# Nanobody mutations against a heavy-metal-associated domain

The site on this heavy-metal-associated domain-containing protein from Alkalihalobacillus poses a mixed chemical problem. Its strands place glutamates beside nonpolar side chains, and an adjoining helix sets an arginine near a leucine. A binder has to cover the greasy patches while leaving the charges paired or in water.

Target sequence: MGILIERMCGVEERCEMVEETTIAIKGMTSYQCHSTIRSALLDLAGVFAVEIYLDEEKGVITYDENKVSINELTSLIQRKGYDVE

Starting nanobody (VHH): QVQLVESGGGLVQAGGSLRLSCAASGRTFSAARAGWFRQAPGKEREFVAVVSFRYGSIDYAHSVKGRFTISRDNAKNTVYLQMNSLKPEDTAVYYCAVYASKSSGLRLLYWGQGTQVTVSS

This is the structural model for those sequences.
């Protein structure tokens, strides 16, 4: 037997691998912006979590890269009227 | 080893309420977030609600806002989903989910076997 690849999940665990990305979002001036962006992203298939940091002008998104791309995430934010760097 | 067990599902009339529970057991780790997903027959699993343990933020899918409430009980290591004003469209298997990292740096979403919720008209 060669080198065994460790299982991503243990026996009897139900899990899947997820990705995390940080996107710079300019123009967020209120808590209403925060709620609008978070809700829109969470409606996309494959997005599992969104944390928006107004003071740091960024969003941290947890997602399945096989269902949604970074380009789709950034395009949605831009369609809501915010700049993405 | 992490195991998640959902309970509280069942059959309910439209307009009714149910409270789902999710108990976590097994190896301890710092979970970043916990939440709920659901899957109706013939559809993909969809997001319902999430709570961040680190920042305390809570969010919901548009379809459940104002009707569903996520909460937690840290002493019992349990997450809840209170579902009010249920509609037939809420019929699905509901899965609890936990977001965590392994020491290898791998980011994982864990979930249980699910609990059936059926809303009759």

Numbering is sequential along each chain and follows no antibody scheme. All structures and binding changes here are computed predictions, not measurements. Each variant is made from, and compared with, the best design so far, called the working design.

## Leu109 to Lys

In CDR3, Leu109 pairs its backbone with target Glu16 and packs against that residue and target Phe48. Lysine is predicted to be deleterious. The variant has no reliable pose, so any explanation is tentative, but a charge probably suits the phenyl ring poorly.

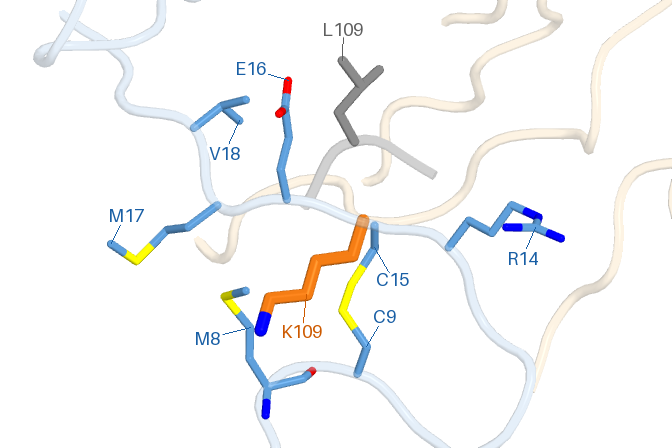
Leu109 to Lys, overlaid on the earlier pose near target Cys15, Glu16 and Val18, with the old side chain gray, the new one orange and target residues blue. Dashes in these pictures mark polar contacts in a single prediction; the discussion ignores those that don't recur across predictions.

## Leu106 to Trp

Leu106, also in CDR3, rests against target Met17. The change to tryptophan is predicted to be deleterious. The complex cannot be modelled with confidence, though the indole may simply be too bulky here.

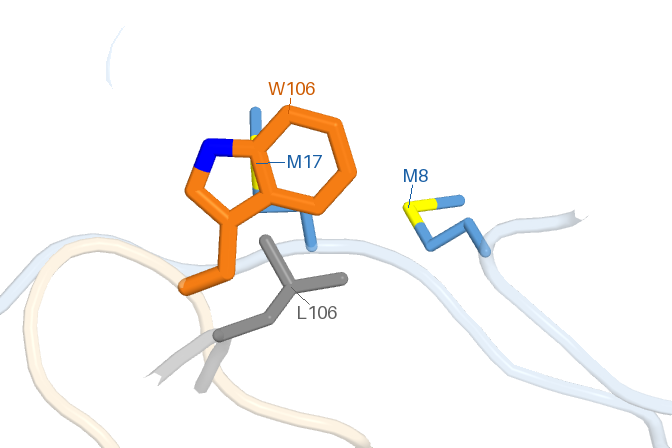
Leu106 to Trp, overlaid on the earlier pose beside target Met8 and Met17.

## Arg107 to Leu

CDR3's Arg107 pairs its backbone with target Val18 and forms a salt bridge with target Glu20. Leucine is predicted to be neutral, so arginine stays. The backbone pairing survives, and new packing on target Val18 and Thr62 may offset the lost bridge.

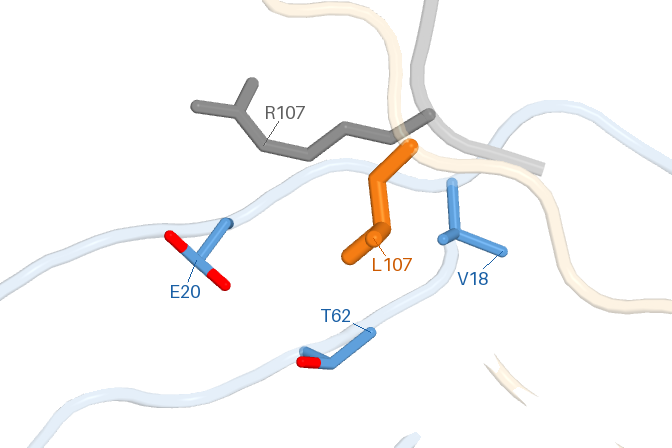
Arg107 to Leu, with target Val18, Glu20 and Thr62.

## Asp59 to Lys

Asp59 in CDR2 lies against the target helix, touching Leu42 and forming a salt bridge with Arg38. Reversing its charge is predicted to be deleterious. No dependable pose emerges, but repulsion between lysine and the target arginine is a plausible cause.

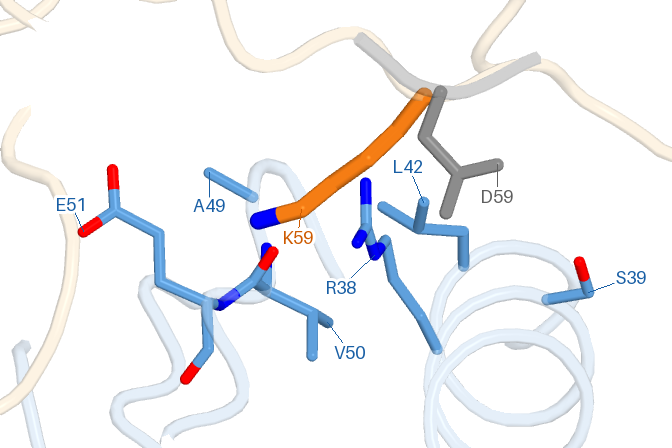
Asp59 to Lys, overlaid on the earlier pose near target Arg38, Ser39 and Leu42.

## Tyr99 to Ile

Tyr99 in CDR3 hydrogen-bonds to the backbone of target Phe48 and packs on target Phe48, Ala49 and Thr62. Isoleucine is predicted to be beneficial and enters the working design. It touches only Phe48 and Thr62, without the hydrogen bond, and binder Trp111 stops packing on target Glu16. A branched aliphatic group of this size may fit the strand surface better than a ring.

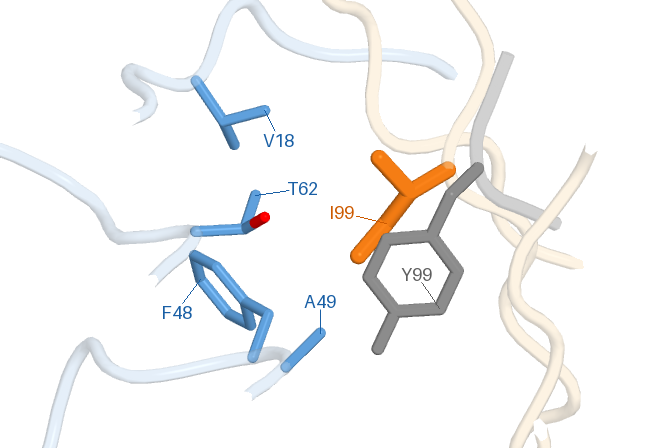
Tyr99 to Ile, with target Val18, Phe48, Ala49 and Thr62.

## Tyr110 to Ile

Near the end of CDR3, Tyr110 packs on target Cys15. The mutation to isoleucine is predicted to be neutral and is not kept. It only grazes target Arg14 and Cys15, suggesting that close ring contact is dispensable with a sizeable nonpolar replacement.

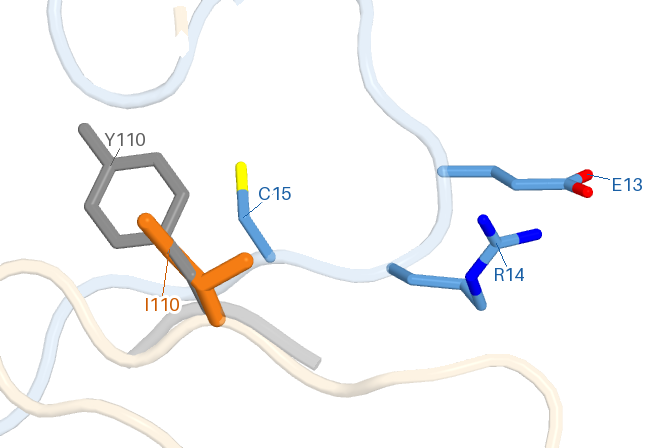
Tyr110 to Ile, with target Glu13, Arg14 and Cys15.

## Ala100 to Pro

Ala100 in CDR3 makes no persistent contact with the target. Proline here is predicted to be beneficial, and it is carried forward. It makes no steady contact either, but binder Val50 now packs on target Leu42 and binder Tyr55 on target Glu51, while binder Ile99 leaves target Phe48. Proline restricts the backbone and may hold the loop in a favorable shape.

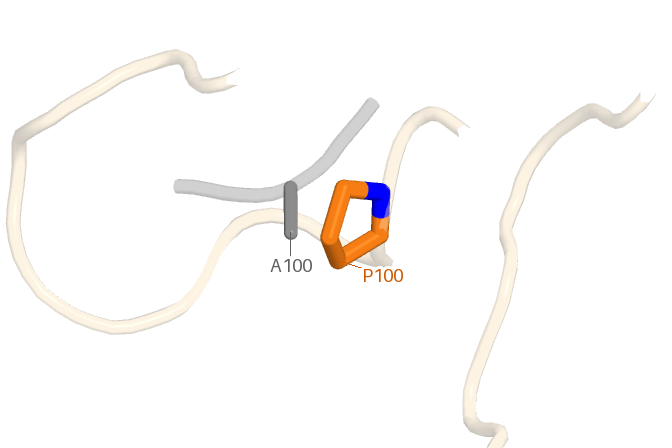
Ala100 to Pro, with no target residue near enough to draw.

## Arg33 to His

From CDR1, Arg33 packs on target Ala49 and Glu51 and forms a salt bridge with the latter. Histidine is predicted to be strongly beneficial and joins the working design. Only its Ala49 contact remains, while binder Arg54 gains packing on target Tyr53 and binder Val50 leaves target Leu42. The contacts do not readily explain so large a gain, though a shorter side chain might let CDR2 settle better.

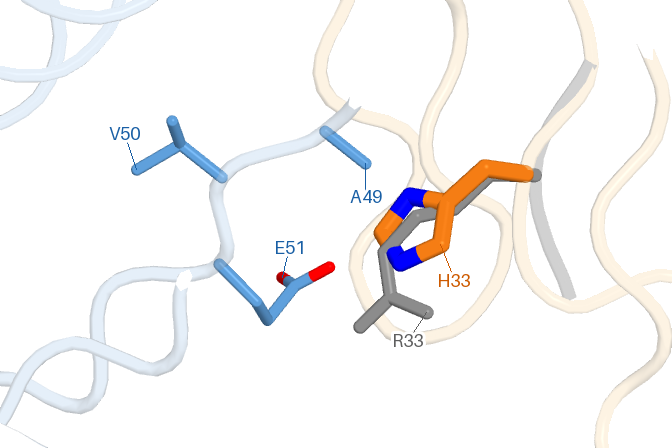
Arg33 to His, with target Ala49, Val50 and Glu51.

## Tyr110 to His

Tyr110, still resting on target Cys15, is replaced by a smaller ring. The result is predicted to be deleterious. Histidine also packs on Cys15, so contacts do not account for the loss. Since isoleucine is tolerated, greater polarity may be responsible.

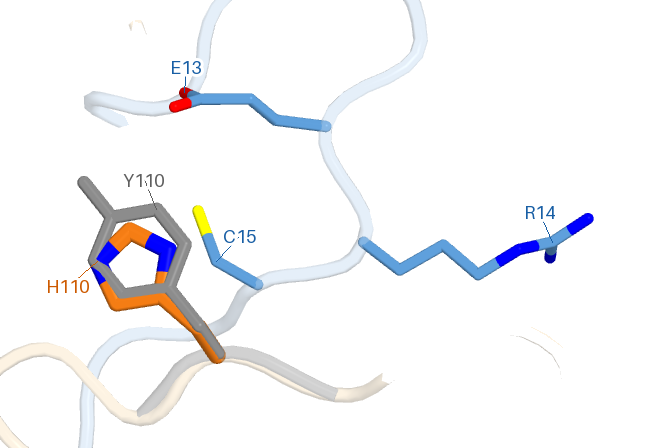
Tyr110 to His, with target Glu13, Arg14 and Cys15.

## Ile99 to Val

Ile99 now packs on target Thr62 alone, and valine shortens it by one carbon. This is predicted to be strongly deleterious. Valine scarcely reaches Thr62. Binder His33 and Ser52 gain packing on target Glu51, and His33 bonds to Thr62, but binder Tyr55 loses Glu51 and binder Trp111 loses its hydrogen bond to target Glu16. The position seems finely size-dependent, with valine too short and tyrosine perhaps too large.

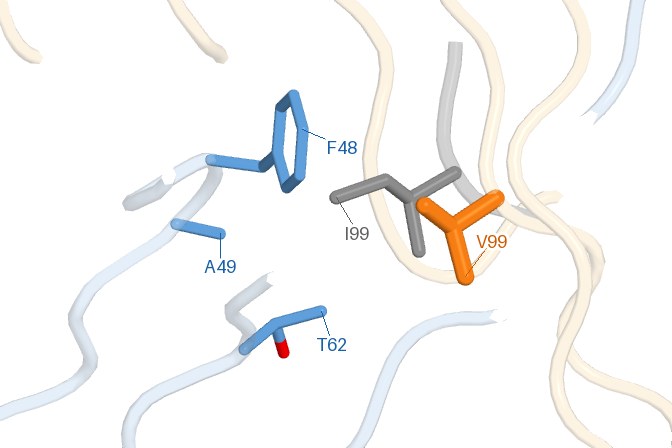
Ile99 to Val, with target Phe48, Ala49 and Thr62.

## Ser52 to Lys

In the working design, CDR2's Ser52 only brushes target Val50 and Glu51. Lysine is predicted to be deleterious. It hydrogen-bonds to the Val50 backbone but brings a positive charge near target Arg38. Binder Tyr55 loses its packing on target Glu51 and Tyr53, and binder Trp111 its bond to target Glu16. Both crowding and repulsion may contribute.

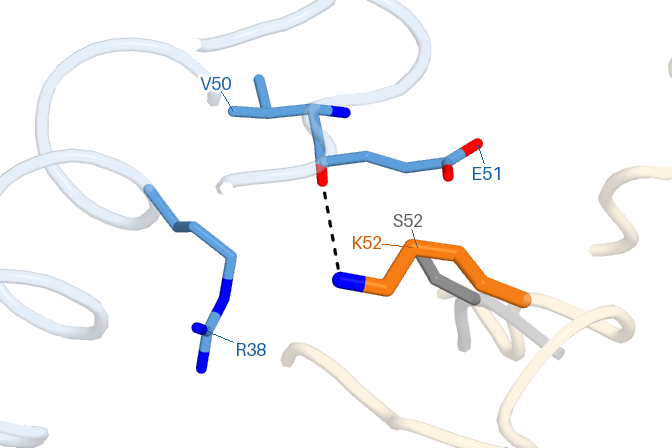
Ser52 to Lys, with target Arg38, Val50 and Glu51.

## Asp59 to Glu

This mutation lengthens Asp59, which contacts target Arg38 and Leu42, while preserving its charge. It is predicted to be neutral, and aspartate remains. Glutamate keeps the Arg38 salt bridge and Leu42 contact, adding a hydrogen bond to target Ser35 and packing on target Ser35 and Ser39. Given the lysine result, charge appears to matter more than reach.

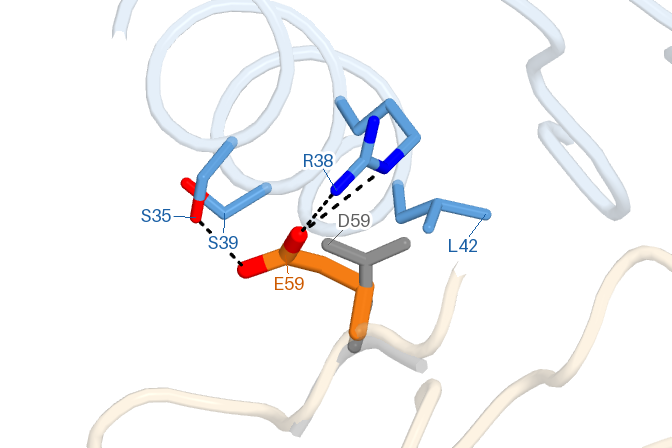
Asp59 to Glu, with target Ser35, Arg38, Ser39 and Leu42.

## Tyr110 to Ser

Serine removes the ring with which Tyr110 meets target Cys15. The variant is predicted to be strongly deleterious. Serine hardly touches target Arg14 or Cys15. Binder His33 gains target Glu51, but binder Val2, Arg54 and Tyr55 lose contacts with target Glu13, Tyr53 and Glu51, respectively. Isoleucine makes equally little contact without penalty, so hydrophobic bulk may matter here by supporting the nanobody's own structure.

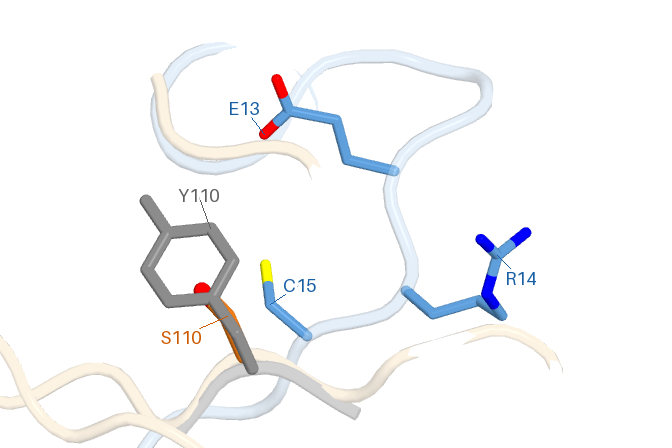
Tyr110 to Ser, with target Glu13, Arg14 and Cys15.

## Leu108 to Arg

Leu108 in CDR3 lies on target Met17. Arginine is predicted to be neutral and is not adopted. It packs on target Cys9, Cys15 and Met17 and forms a salt bridge with target Glu12. Binder Gln1 and Tyr110 also pick up Glu12, and binder Ile99 regains target Phe48, but binder Gln1 and Val2 release target Glu13. The gains and losses may cancel.

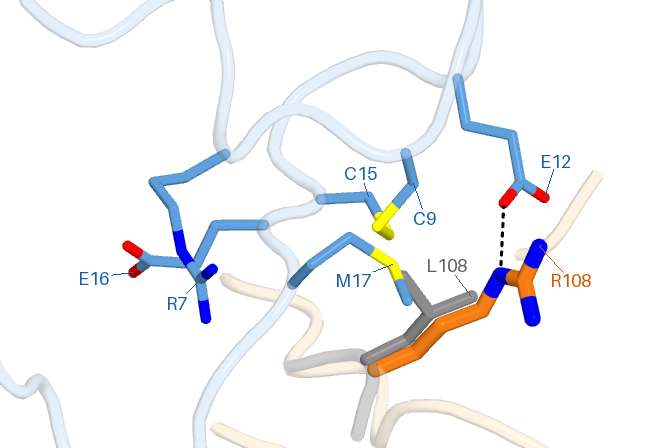
Leu108 to Arg, with target Cys9, Glu12, Cys15 and Met17.

## Leu109 to Tyr

Besides pairing its backbone with target Glu16, Leu109 now packs on target Glu16, Val18 and Phe48. Tyrosine is predicted to be strongly deleterious. It keeps the backbone pairing but packs only on Phe48. Binder Trp111 shifts from target Glu16 and Phe48 toward target Arg14 and Cys15, and binder Val50 regains target Leu42. With lysine also disfavored, this spot seems to need a compact nonpolar group.

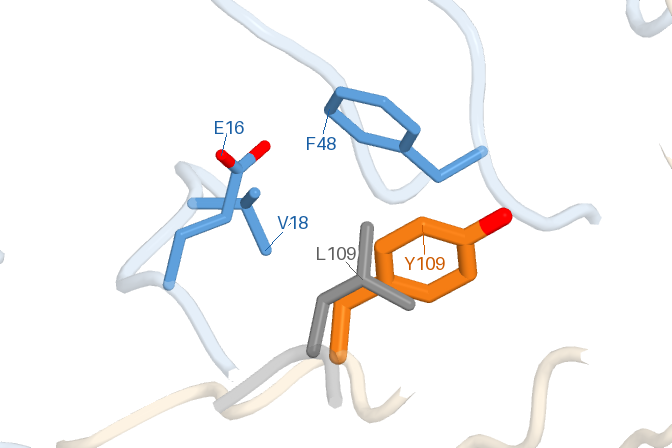
Leu109 to Tyr, with target Glu16, Val18 and Phe48.

## Ser52 to Met

Ser52, in light contact with target Val50 and Glu51, takes a long uncharged side chain. Methionine is predicted to be strongly deleterious. It packs on target Ala49, Val50 and Glu51, and binder His33 also gains Glu51, but binder Tyr55 loses that residue and binder Leu106 leaves target Met17. Lysine displaces Tyr55 too, which points to size as the shared problem.

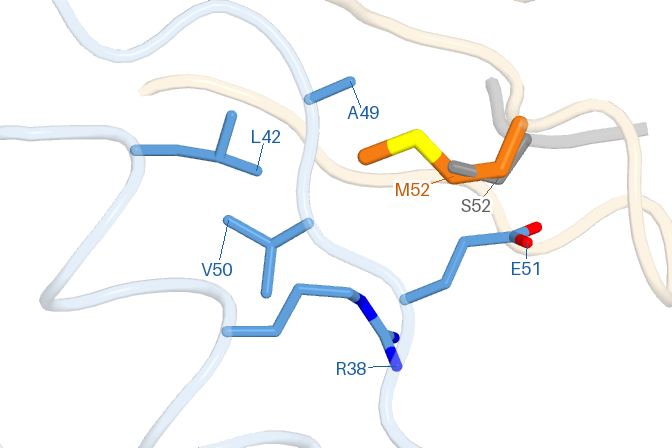
Ser52 to Met, with target Arg38, Ala49, Val50 and Glu51.

## The final design

The best design combines Tyr99 to Ile, Ala100 to Pro and Arg33 to His. It is predicted to bind far better than the starting nanobody, with a confidently modelled interface.

Final sequence: QVQLVESGGGLVQAGGSLRLSCAASGRTFSAAHAGWFRQAPGKEREFVAVVSFRYGSIDYAHSVKGRFTISRDNAKNTVYLQMNSLKPEDTAVYYCAVIPSKSSGLRLLYWGQGTQVTVSS

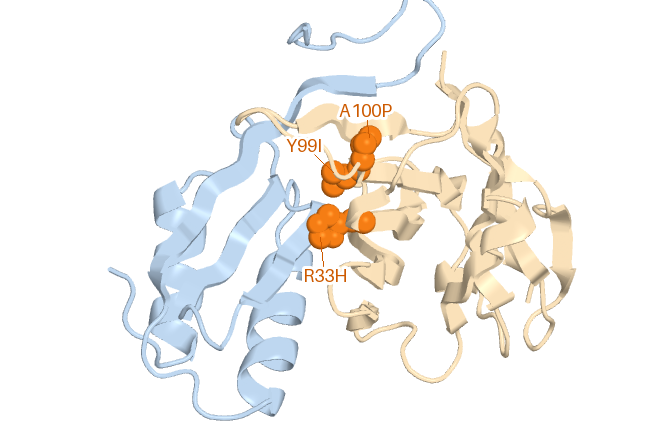
The final complex, with the target pale blue, the binder pale orange and the mutated side chains as orange spheres.

## What this target wants

The predictions favor a binder whose residues 107, 109 and 111 pair their backbones with target Val18, Glu16 and Arg14. Around this strand, they favor leucine at binder positions 106 and 109, isoleucine at 99 against target Thr62, proline at 100, and hydrophobic bulk at 110. Positions 107 and 108 each accept leucine or arginine.

Elsewhere, they favor histidine at binder position 33 over target Ala49, a small residue at 52, and an acid at 59 facing target Arg38. Binder Arg54 and Tyr55 cover target Tyr53, while framework Phe37 and Phe47 meet target Phe48 and Leu42, although these binder residues are not varied.

The predictions argue against long side chains at binder position 52, positive charge at 59, valine at 99, tryptophan at 106, lysine or tyrosine at 109, and smaller polar residues at 110. Extra contacts or salt bridges alone are a poor guide to predicted binding at this site.